Scientist: The target is thioredoxin from Bacteroidota: METFDDIIKGDKPVLVDFFATWCGPCKVLSPTVEALGKELAGQVRVLKIDVDKNEALARQLRIQSVPTLIIFKKGEIVWRSSGVMDYGSLLQKVQSYID

The starting binder is a nanobody, numbered sequentially along its chain: QVQLVESGGALVQPGGSLRLSCAASGFTSGKYAFRWYRQAPGKEREWVAGIDWDESSTSYEDSVEGRFTISRDDARNTVYLQMNSLKPEDTAVYYCTKAEYVLSGFRFKDYWGQGTQVTVSS

Structure prediction before any mutation:
Amino acid sequence: METFDDIIKGDKPVLVDFFATWCGPCKVLSPTVEALGKELAGQVRVLKIDVDKNEALARQLRIQSVPTLIIFKKGEIVWRSSGVMDYGSLLQKVQSYID
Amino acid sequence: QVQLVESGGALVQPGGSLRLSCAASGFTSGKYAFRWYRQAPGKEREWVAGIDWDESSTSYEDSVEGRFTISRDDARNTVYLQMNSLKPEDTAVYYCTKAEYVLSGFRFKDYWGQGTQVTVSS
Repeated sequence: METFDDIIKGDKPVLVDFFATWCGPCKVLSPTVEALGKELAGQVRVLKIDVDKNEALARQLRIQSVPTLIIFKKGEIVWRSSGVMDYGSLLQKVQSYID
Repeated sequence: QVQLVESGGALVQPGGSLRLSCAASGFTSGKYAFRWYRQAPGKEREWVAGIDWDESSTSYEDSVEGRFTISRDDARNTVYLQMNSLKPEDTAVYYCTKAEYVLSGFRFKDYWGQGTQVTVSS
């Protein structure tokens, strides 16, 4: 079974969407992240992580708000943002980390 | 001083019902989401249910969906957890906590009450 640590240490950038199921703004962001994942298929890996069901990981990464987006590259956080973000801005940011 | 006070826990038989309350005080005016968590002896704390600041969205952990209902009364600054069809597995201390609506999202604050004990046993 592939762990979170295995995924973020892979060859592709990993965009992680930390969310909660009761969170309205998280539901607004979700289609944006989904569409970005389809647009950049093969170049970025996209994960969605429910902070309530993954409390230990959320604490380890100091997730203090939802939604929170994190980009990992070779296991390291290279970018982090809280709150809803529009498709164009997110796409531009993620593309800046693709080689 | 910020306080969250859980109440309503009791000893009940399997199949029974309880209503838990979470009274919030000392919070500034704002929009708050609330969550219920529970912790059984020797286990890690687990999320149970959550409710958005405007009641537009509720969500539940898989094992309680259909049996538990989260609701809120903003006039009384109180959140409820209606628990039906209780099972021995539901035995735990139940805690509520809040998240504040800010900047297109929610910020978590580390406010926890003392909890309320629910025991489901024959």

Colleague: None of these binders has been made or assayed; structures and binding effects alike are predictions.

Scientist: The first step is R35D in CDR1. The binder's R35 rests against target W22 and forms a salt bridge with target D52. What's the verdict?

Colleague: Unfavourable, with far weaker predicted binding, so the starting design remains our template. The variant has no reliable bound structure. Most likely, replacing the salt bridge with two neighbouring negative charges destabilizes the interface.

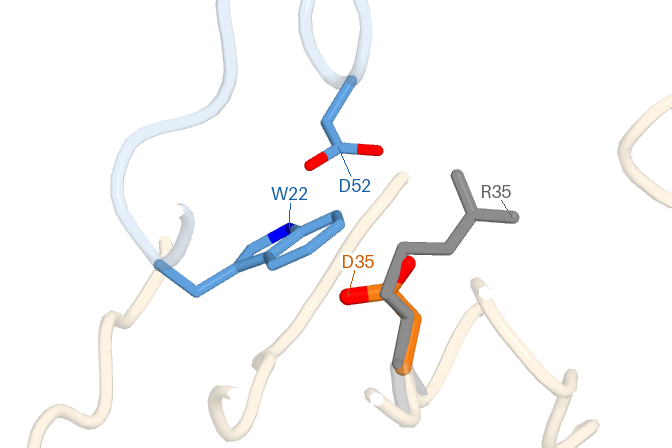
R35D laid onto the earlier design's pose, with the old side chain gray, the new one orange, and target W22 and D52 blue. Dashes in these pictures mark polar contacts in a single prediction; the text goes by what most predictions agree on, which may be fewer bonds.

Scientist: The binder's E55, in CDR2, has no lasting contact with the target. If I order E55G, should it bind better or worse than the template?

Colleague: Better; predicted binding improves, and E55G joins the template. Glycine makes no steady contact either, and binder S57 loses its packing against target W22, so the contacts don't explain the gain. Glycine may let the loop turn more easily.

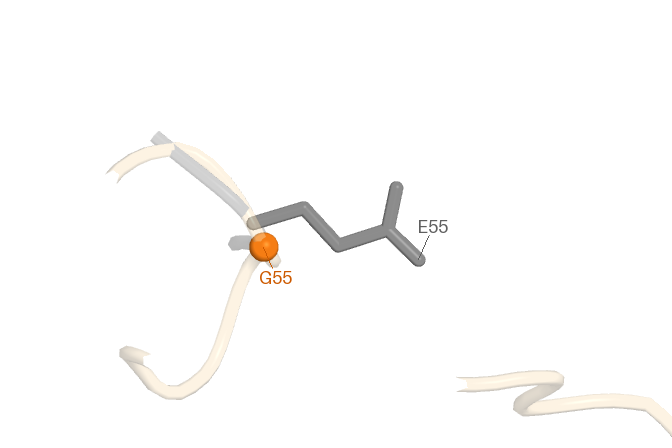
E55G in the binder, with no target residue close enough to be drawn.

Scientist: In CDR3, F106 lies against target W22, C23 and P25, with a backbone hydrogen bond to target V66. Does F106Y gain or lose affinity?

Colleague: It gains predicted affinity and is carried forward. Tyrosine keeps the same packing and backbone bond. Its hydroxyl may suit a partly exposed position, but no new contact accounts for the improvement.

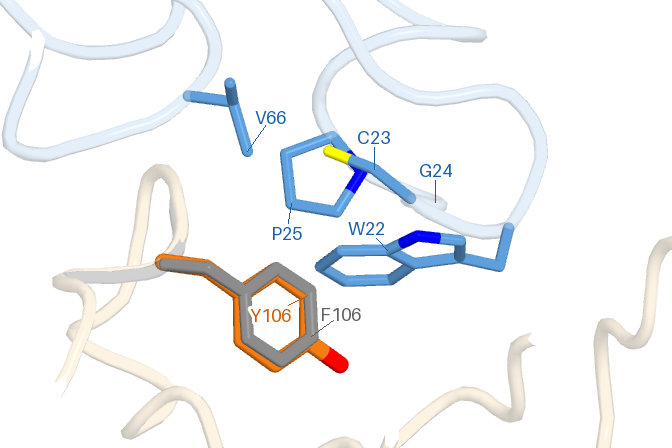
F106Y beside target W22, C23, G24, P25 and V66.

Scientist: In this template, S57 of CDR2 touches target W22 and hydrogen-bonds to target K27. What's the verdict on S57W?

Colleague: Neutral. Predicted binding is about the same, so the template keeps serine. Tryptophan packs against both W22 and K27 but gives up the hydrogen bond, and the two effects may cancel.

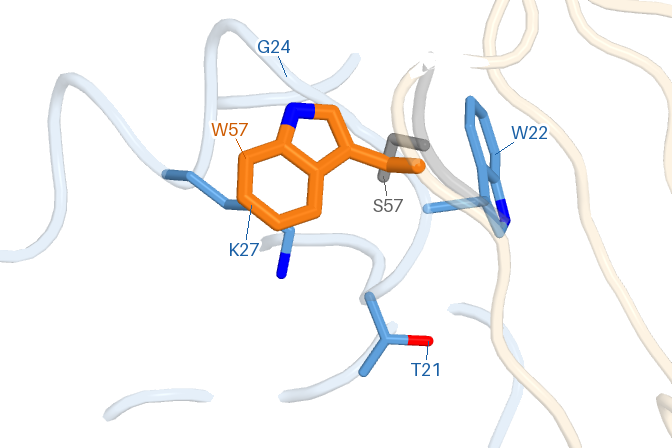
S57W with target T21, W22, G24 and K27.

Scientist: Binder Y106 covers target W22, C23 and P25. Would Y106W bind better or worse?

Colleague: Worse; predicted binding drops sharply, and tyrosine stays. Tryptophan keeps those contacts and the backbone bond, but its surroundings change. Binder A99 gains contact with target W22, while binder W47 loses its packing there and binder S59 its hydrogen bond to that residue's backbone. Binder Y101 also leaves target P25. The larger ring probably forces the rest of the interface out of place.

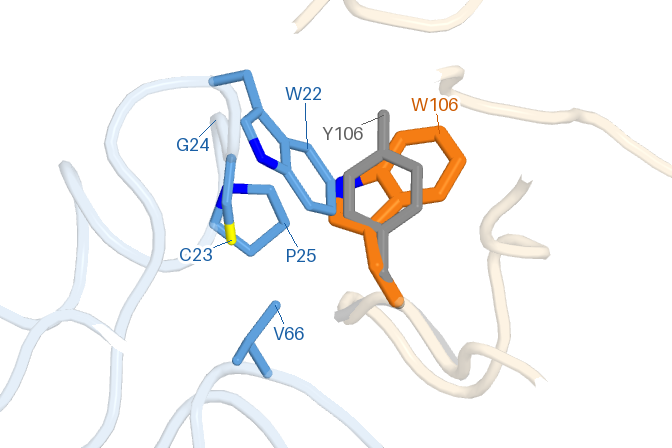
Y106W with target W22, C23, G24, P25 and V66.

Scientist: Back to binder R35, which contacts target W22 and pairs with target D52. Tell me whether R35H gains or loses affinity.

Colleague: It loses a great deal in the prediction, so arginine stays. Histidine still touches W22 but makes no salt bridge. Binder W47 also loses target K53, binder F108 loses target V51, and the binder's own D52 loses its bond to target G24. Histidine is shorter and mostly uncharged, so both replacements here suggest a need for arginine's reach and positive charge.

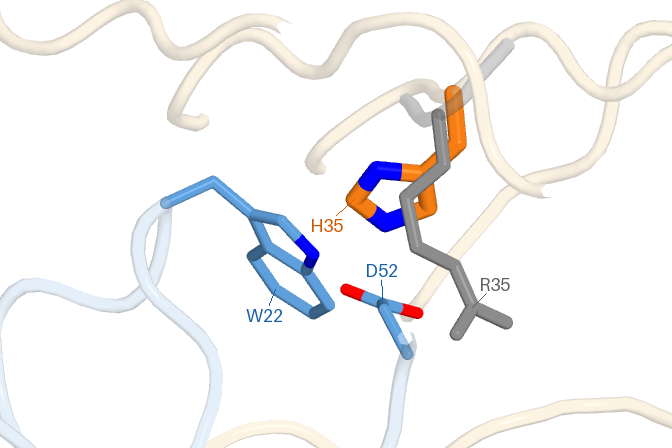
R35H with target W22 and D52.

Scientist: F108 in CDR3 nestles among target W22, V51, Q64, S65 and V66, and its backbone bonds to that of Q64. What's the verdict on F108P?

Colleague: Unfavourable, with much weaker computed binding; the template is unchanged. Proline only grazes Q64 and S65, the backbone bond is gone, and binder W47 loses target K53. Proline has neither an aromatic ring nor a backbone NH to donate, so it probably undermines packing and hydrogen bonding together.

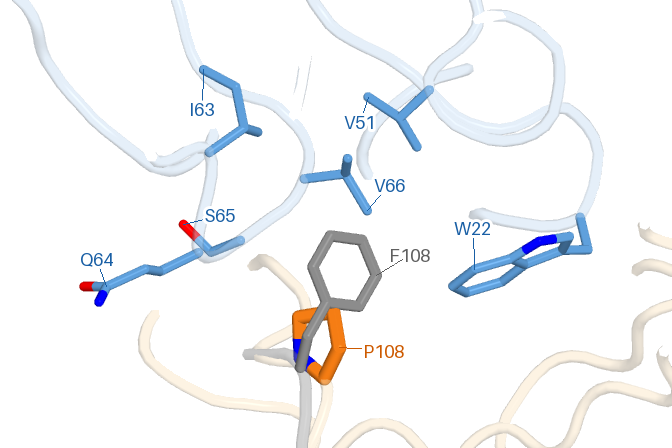
F108P among target W22, V51, I63, Q64, S65 and V66.

Scientist: This step pairs S57D with Y106F. Binder S57 contacts target W22 and K27, and binder Y106 sits on target W22, C23 and P25. Better or worse than the template?

Colleague: Far worse in predicted binding, so neither is kept. D57 forms a salt bridge with K27, and F106 keeps tyrosine's contacts, but binder W47 and S59 lose their packing and hydrogen bond, respectively, with W22. Undoing the earlier gain at 106 probably contributes, while aspartate's own effect is unknown. A new salt bridge doesn't guarantee a better design.

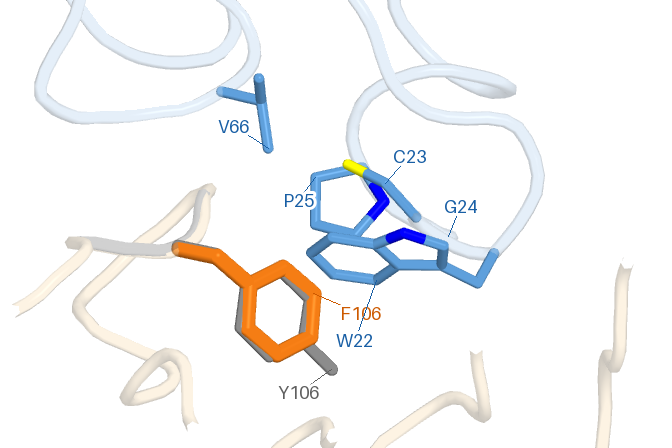
Y106F with target W22, C23, G24, P25 and V66.

Scientist: A33 in CDR1 packs against target W22, which I51 in CDR2 only brushes. Do A33M and I51L together gain or lose affinity?

Colleague: They lose heavily in the prediction and are dropped. The binder can't be placed with confidence, so there are no new contacts to interpret. Methionine may be too large for alanine's space beside W22, but the two changes can't be separated.

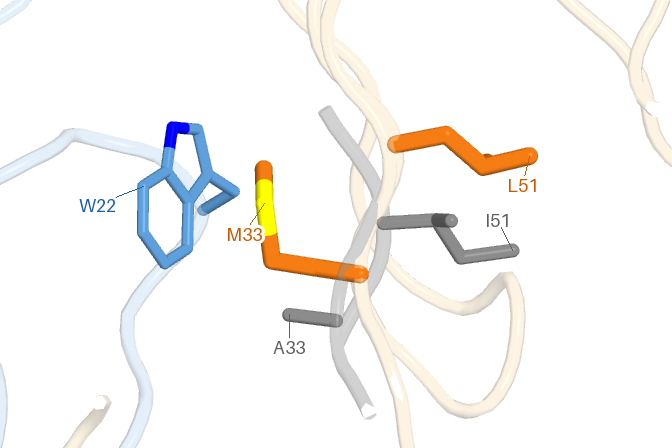
A33M and I51L with target W22.

Scientist: G50 in CDR2 also just grazes target W22. What's the verdict on G50D?

Colleague: Unfavourable, with far weaker modelled binding, so glycine stays. Aspartate packs against W22 but brings its negative charge close to target D52. Binder R45 loses its salt bridge to target E55, and binder W47 loses target W22 and K53. Repulsion and crowding are both plausible causes.

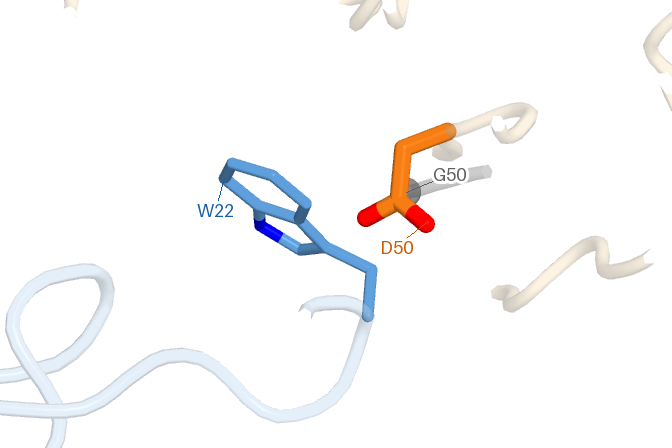
G50D beside target W22.

Scientist: Suppose I order A33V with S59G. Binder A33 touches target W22, while S59 in CDR2 packs against target T21 and hydrogen-bonds to it and to the W22 backbone. Better or worse?

Colleague: Worse; predicted binding falls steeply, and the template stands. Valine still touches W22, but glycine hardly reaches T21 or W22. Binder W47, S57 and D62 gain polar contacts with target E55, T21 and K53, respectively. Meanwhile, binder R35 and Y37 lose their bonds to target D52, and binder R45 its bridge to target E55. That suggests the binder shifts, though either change could be responsible.

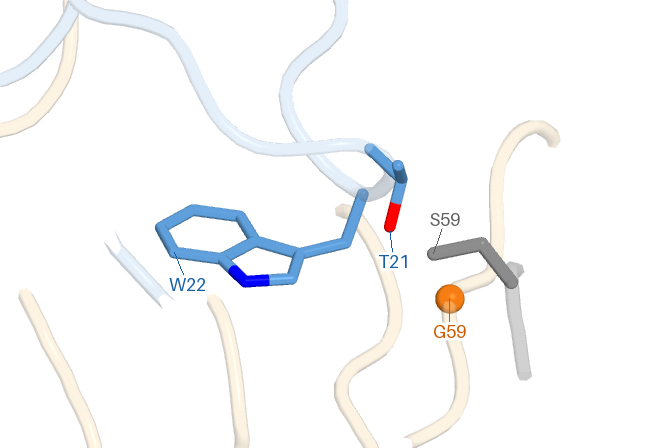
S59G with target T21 and W22.

Scientist: S104 in CDR3 lies against target G83 and V84, bonding backbone to backbone with V84. Does S104F gain or lose affinity?

Colleague: Neither; predicted affinity is essentially unchanged, and serine stays. Phenylalanine makes the same contacts. This position seems to work mainly through its backbone, leaving little for a ring to add.

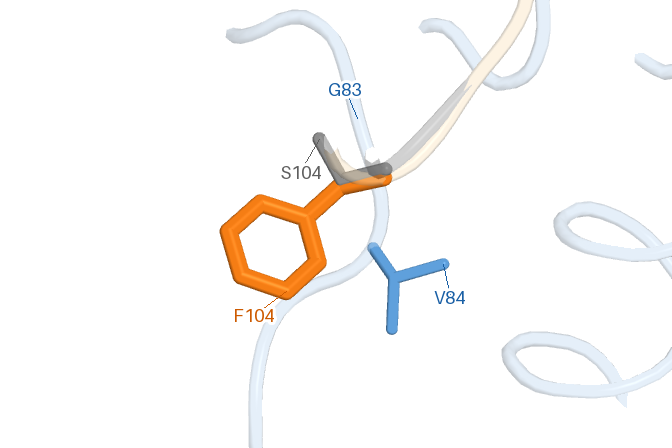
S104F with target G83 and V84.

Scientist: What's the verdict on Y106G, which removes the binder's ring from target W22, C23 and P25?

Colleague: Unfavourable, with much weaker predicted binding, so the template keeps Y106. The backbone bond to target V66 survives, but the ring's packing is gone. Binder D52 and A99 gain contact with target W22, binder W47 and S59 lose interactions with it, and binder D52 loses its bond to target G24. Taken together, the variants suggest that this site suits a single six-membered ring, with glycine too small and tryptophan too large.

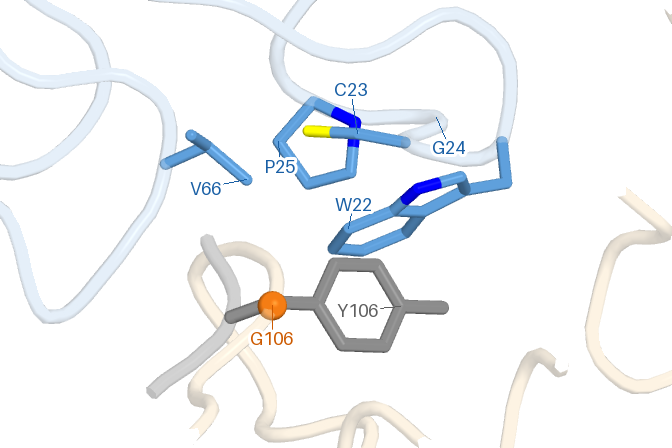
Y106G with target W22, C23, G24, P25 and V66.

Scientist: The binder's D52, in CDR2, hydrogen-bonds to the backbone of target G24. Would D52I bind better or worse?

Colleague: Much worse, by prediction, and it isn't kept. Isoleucine can't make that bond and only skims target W22. Binder F108 picks up target I63, but binder S57 loses its bond to target K27, and binder S59 loses its packing against target T21 and its bond to W22. Aspartate may help position this whole stretch of CDR2.

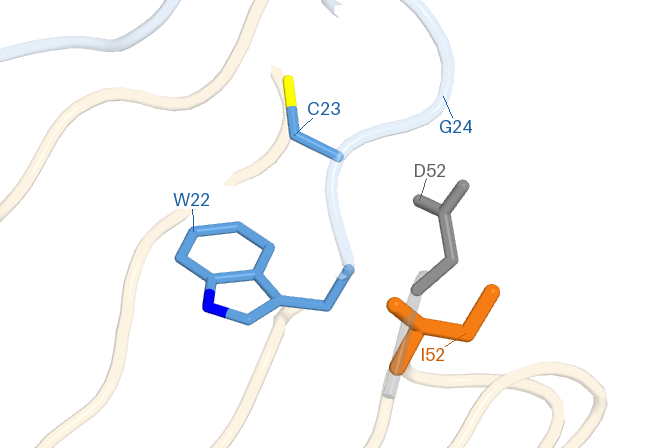
D52I in the binder, with target W22, C23 and G24.

Scientist: G105 in CDR3 makes only glancing contact with target P25, V66 and P67. Tell me whether G105Y gains or loses affinity.

Colleague: Neither; computed affinity is about the same, so the template doesn't change. Tyrosine reaches target S65 and G83. There appears to be room for a large side chain, though this added contact brings no clear benefit.

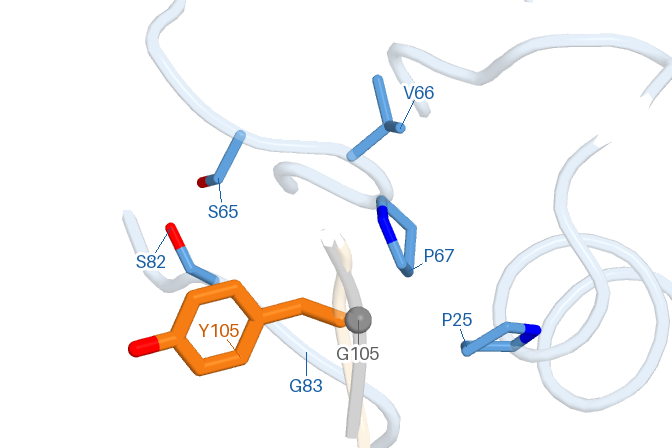
G105Y with target P25, S65, V66, P67, S82 and G83.

Scientist: Binder F108 touches target W22 and V51, as well as Q64 through V66. What's the verdict on F108Y?

Colleague: Unfavourable, with weaker predicted binding, though less severely than with proline. Phenylalanine stays. Tyrosine holds on to Q64, S65 and V66, including the backbone bond, but loses W22 and V51, and binder W47 loses target K53. The hydroxyl that helps at 106 probably fits poorly in this nonpolar recess.

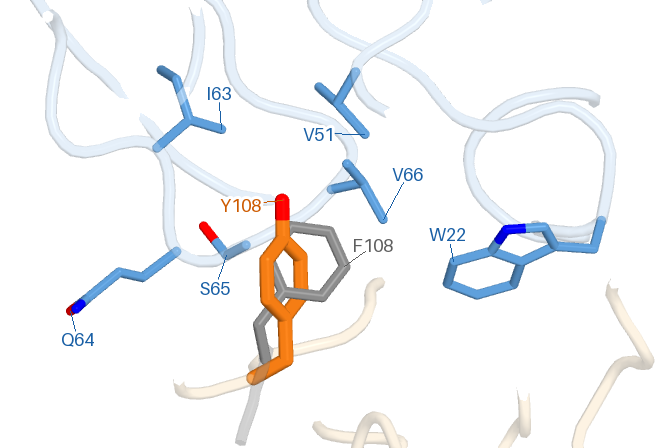
F108Y among target W22, V51, I63, Q64, S65 and V66.

Scientist: Now consider S57I with G105M. Binder S57 touches target W22 and bonds to target K27, while binder G105 grazes target P25, V66 and P67. Better or worse than the template?

Colleague: Better; predicted binding improves, and both enter the template. I57 packs against W22 and K27, and M105 against target S82 and G83. The hydrogen bonds from binder D52 to target G24 and from binder S59 to target W22 disappear. Added nonpolar packing may outweigh those losses, but neither change appears alone, so neither can take the credit.

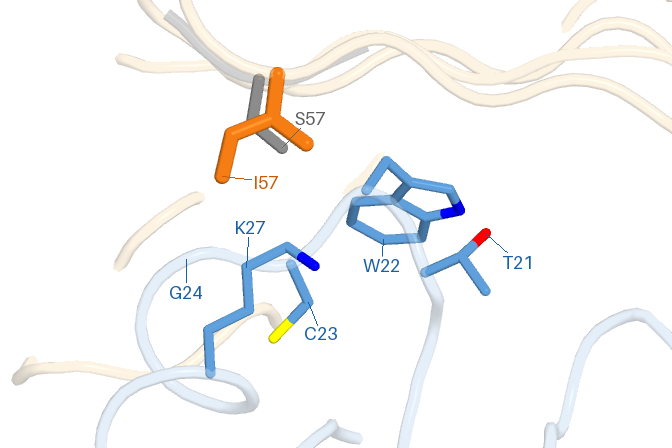
S57I with target T21, W22, C23, G24 and K27.

Scientist: Which design is best overall?

Colleague: The one carrying E55G, S57I, G105M and F106Y. It is predicted to bind far better than the start, with a confidently modelled interface: QVQLVESGGALVQPGGSLRLSCAASGFTSGKYAFRWYRQAPGKEREWVAGIDWDGSITSYEDSVEGRFTISRDDARNTVYLQMNSLKPEDTAVYYCTKAEYVLSMYRFKDYWGQGTQVTVSS

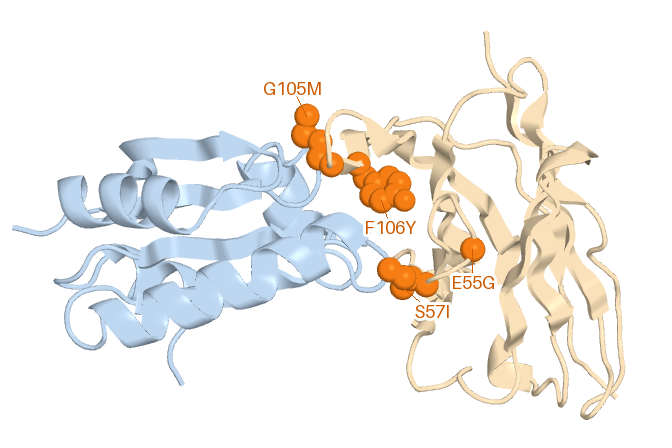
The whole final complex, with the target pale blue, the binder pale orange and side chains that differ from the start as orange spheres.

Scientist: So what does this target want from a binder?

Colleague: The predictions favour a close fit around target W22. CDR3 supplies two rings, preferably tyrosine at 106 and phenylalanine at 108, whose backbones bond to target V66 and Q64. Binder A33 and W47 also pack against W22. Alongside, binder R35 offers a long, positive side chain to target D52, supported by framework Y37, while framework R45 pairs with target E55.

On the binder, they also favour glycine at 55 and the combination of isoleucine at 57 with methionine at 105. Serine at 59 keeps a hydrogen bond to target T21. Aspartate is preferred to isoleucine at binder position 52, although its hydrogen bond is absent from the final model. Binder positions 104 and 105 tolerate aromatic bulk without clear gain.

The changes to avoid are negative charge near target D52, removing or enlarging the ring at 106, and proline or tyrosine at 108. Keeping 33 and 50 small looks prudent too, though larger residues there appear only with a second change or an added charge.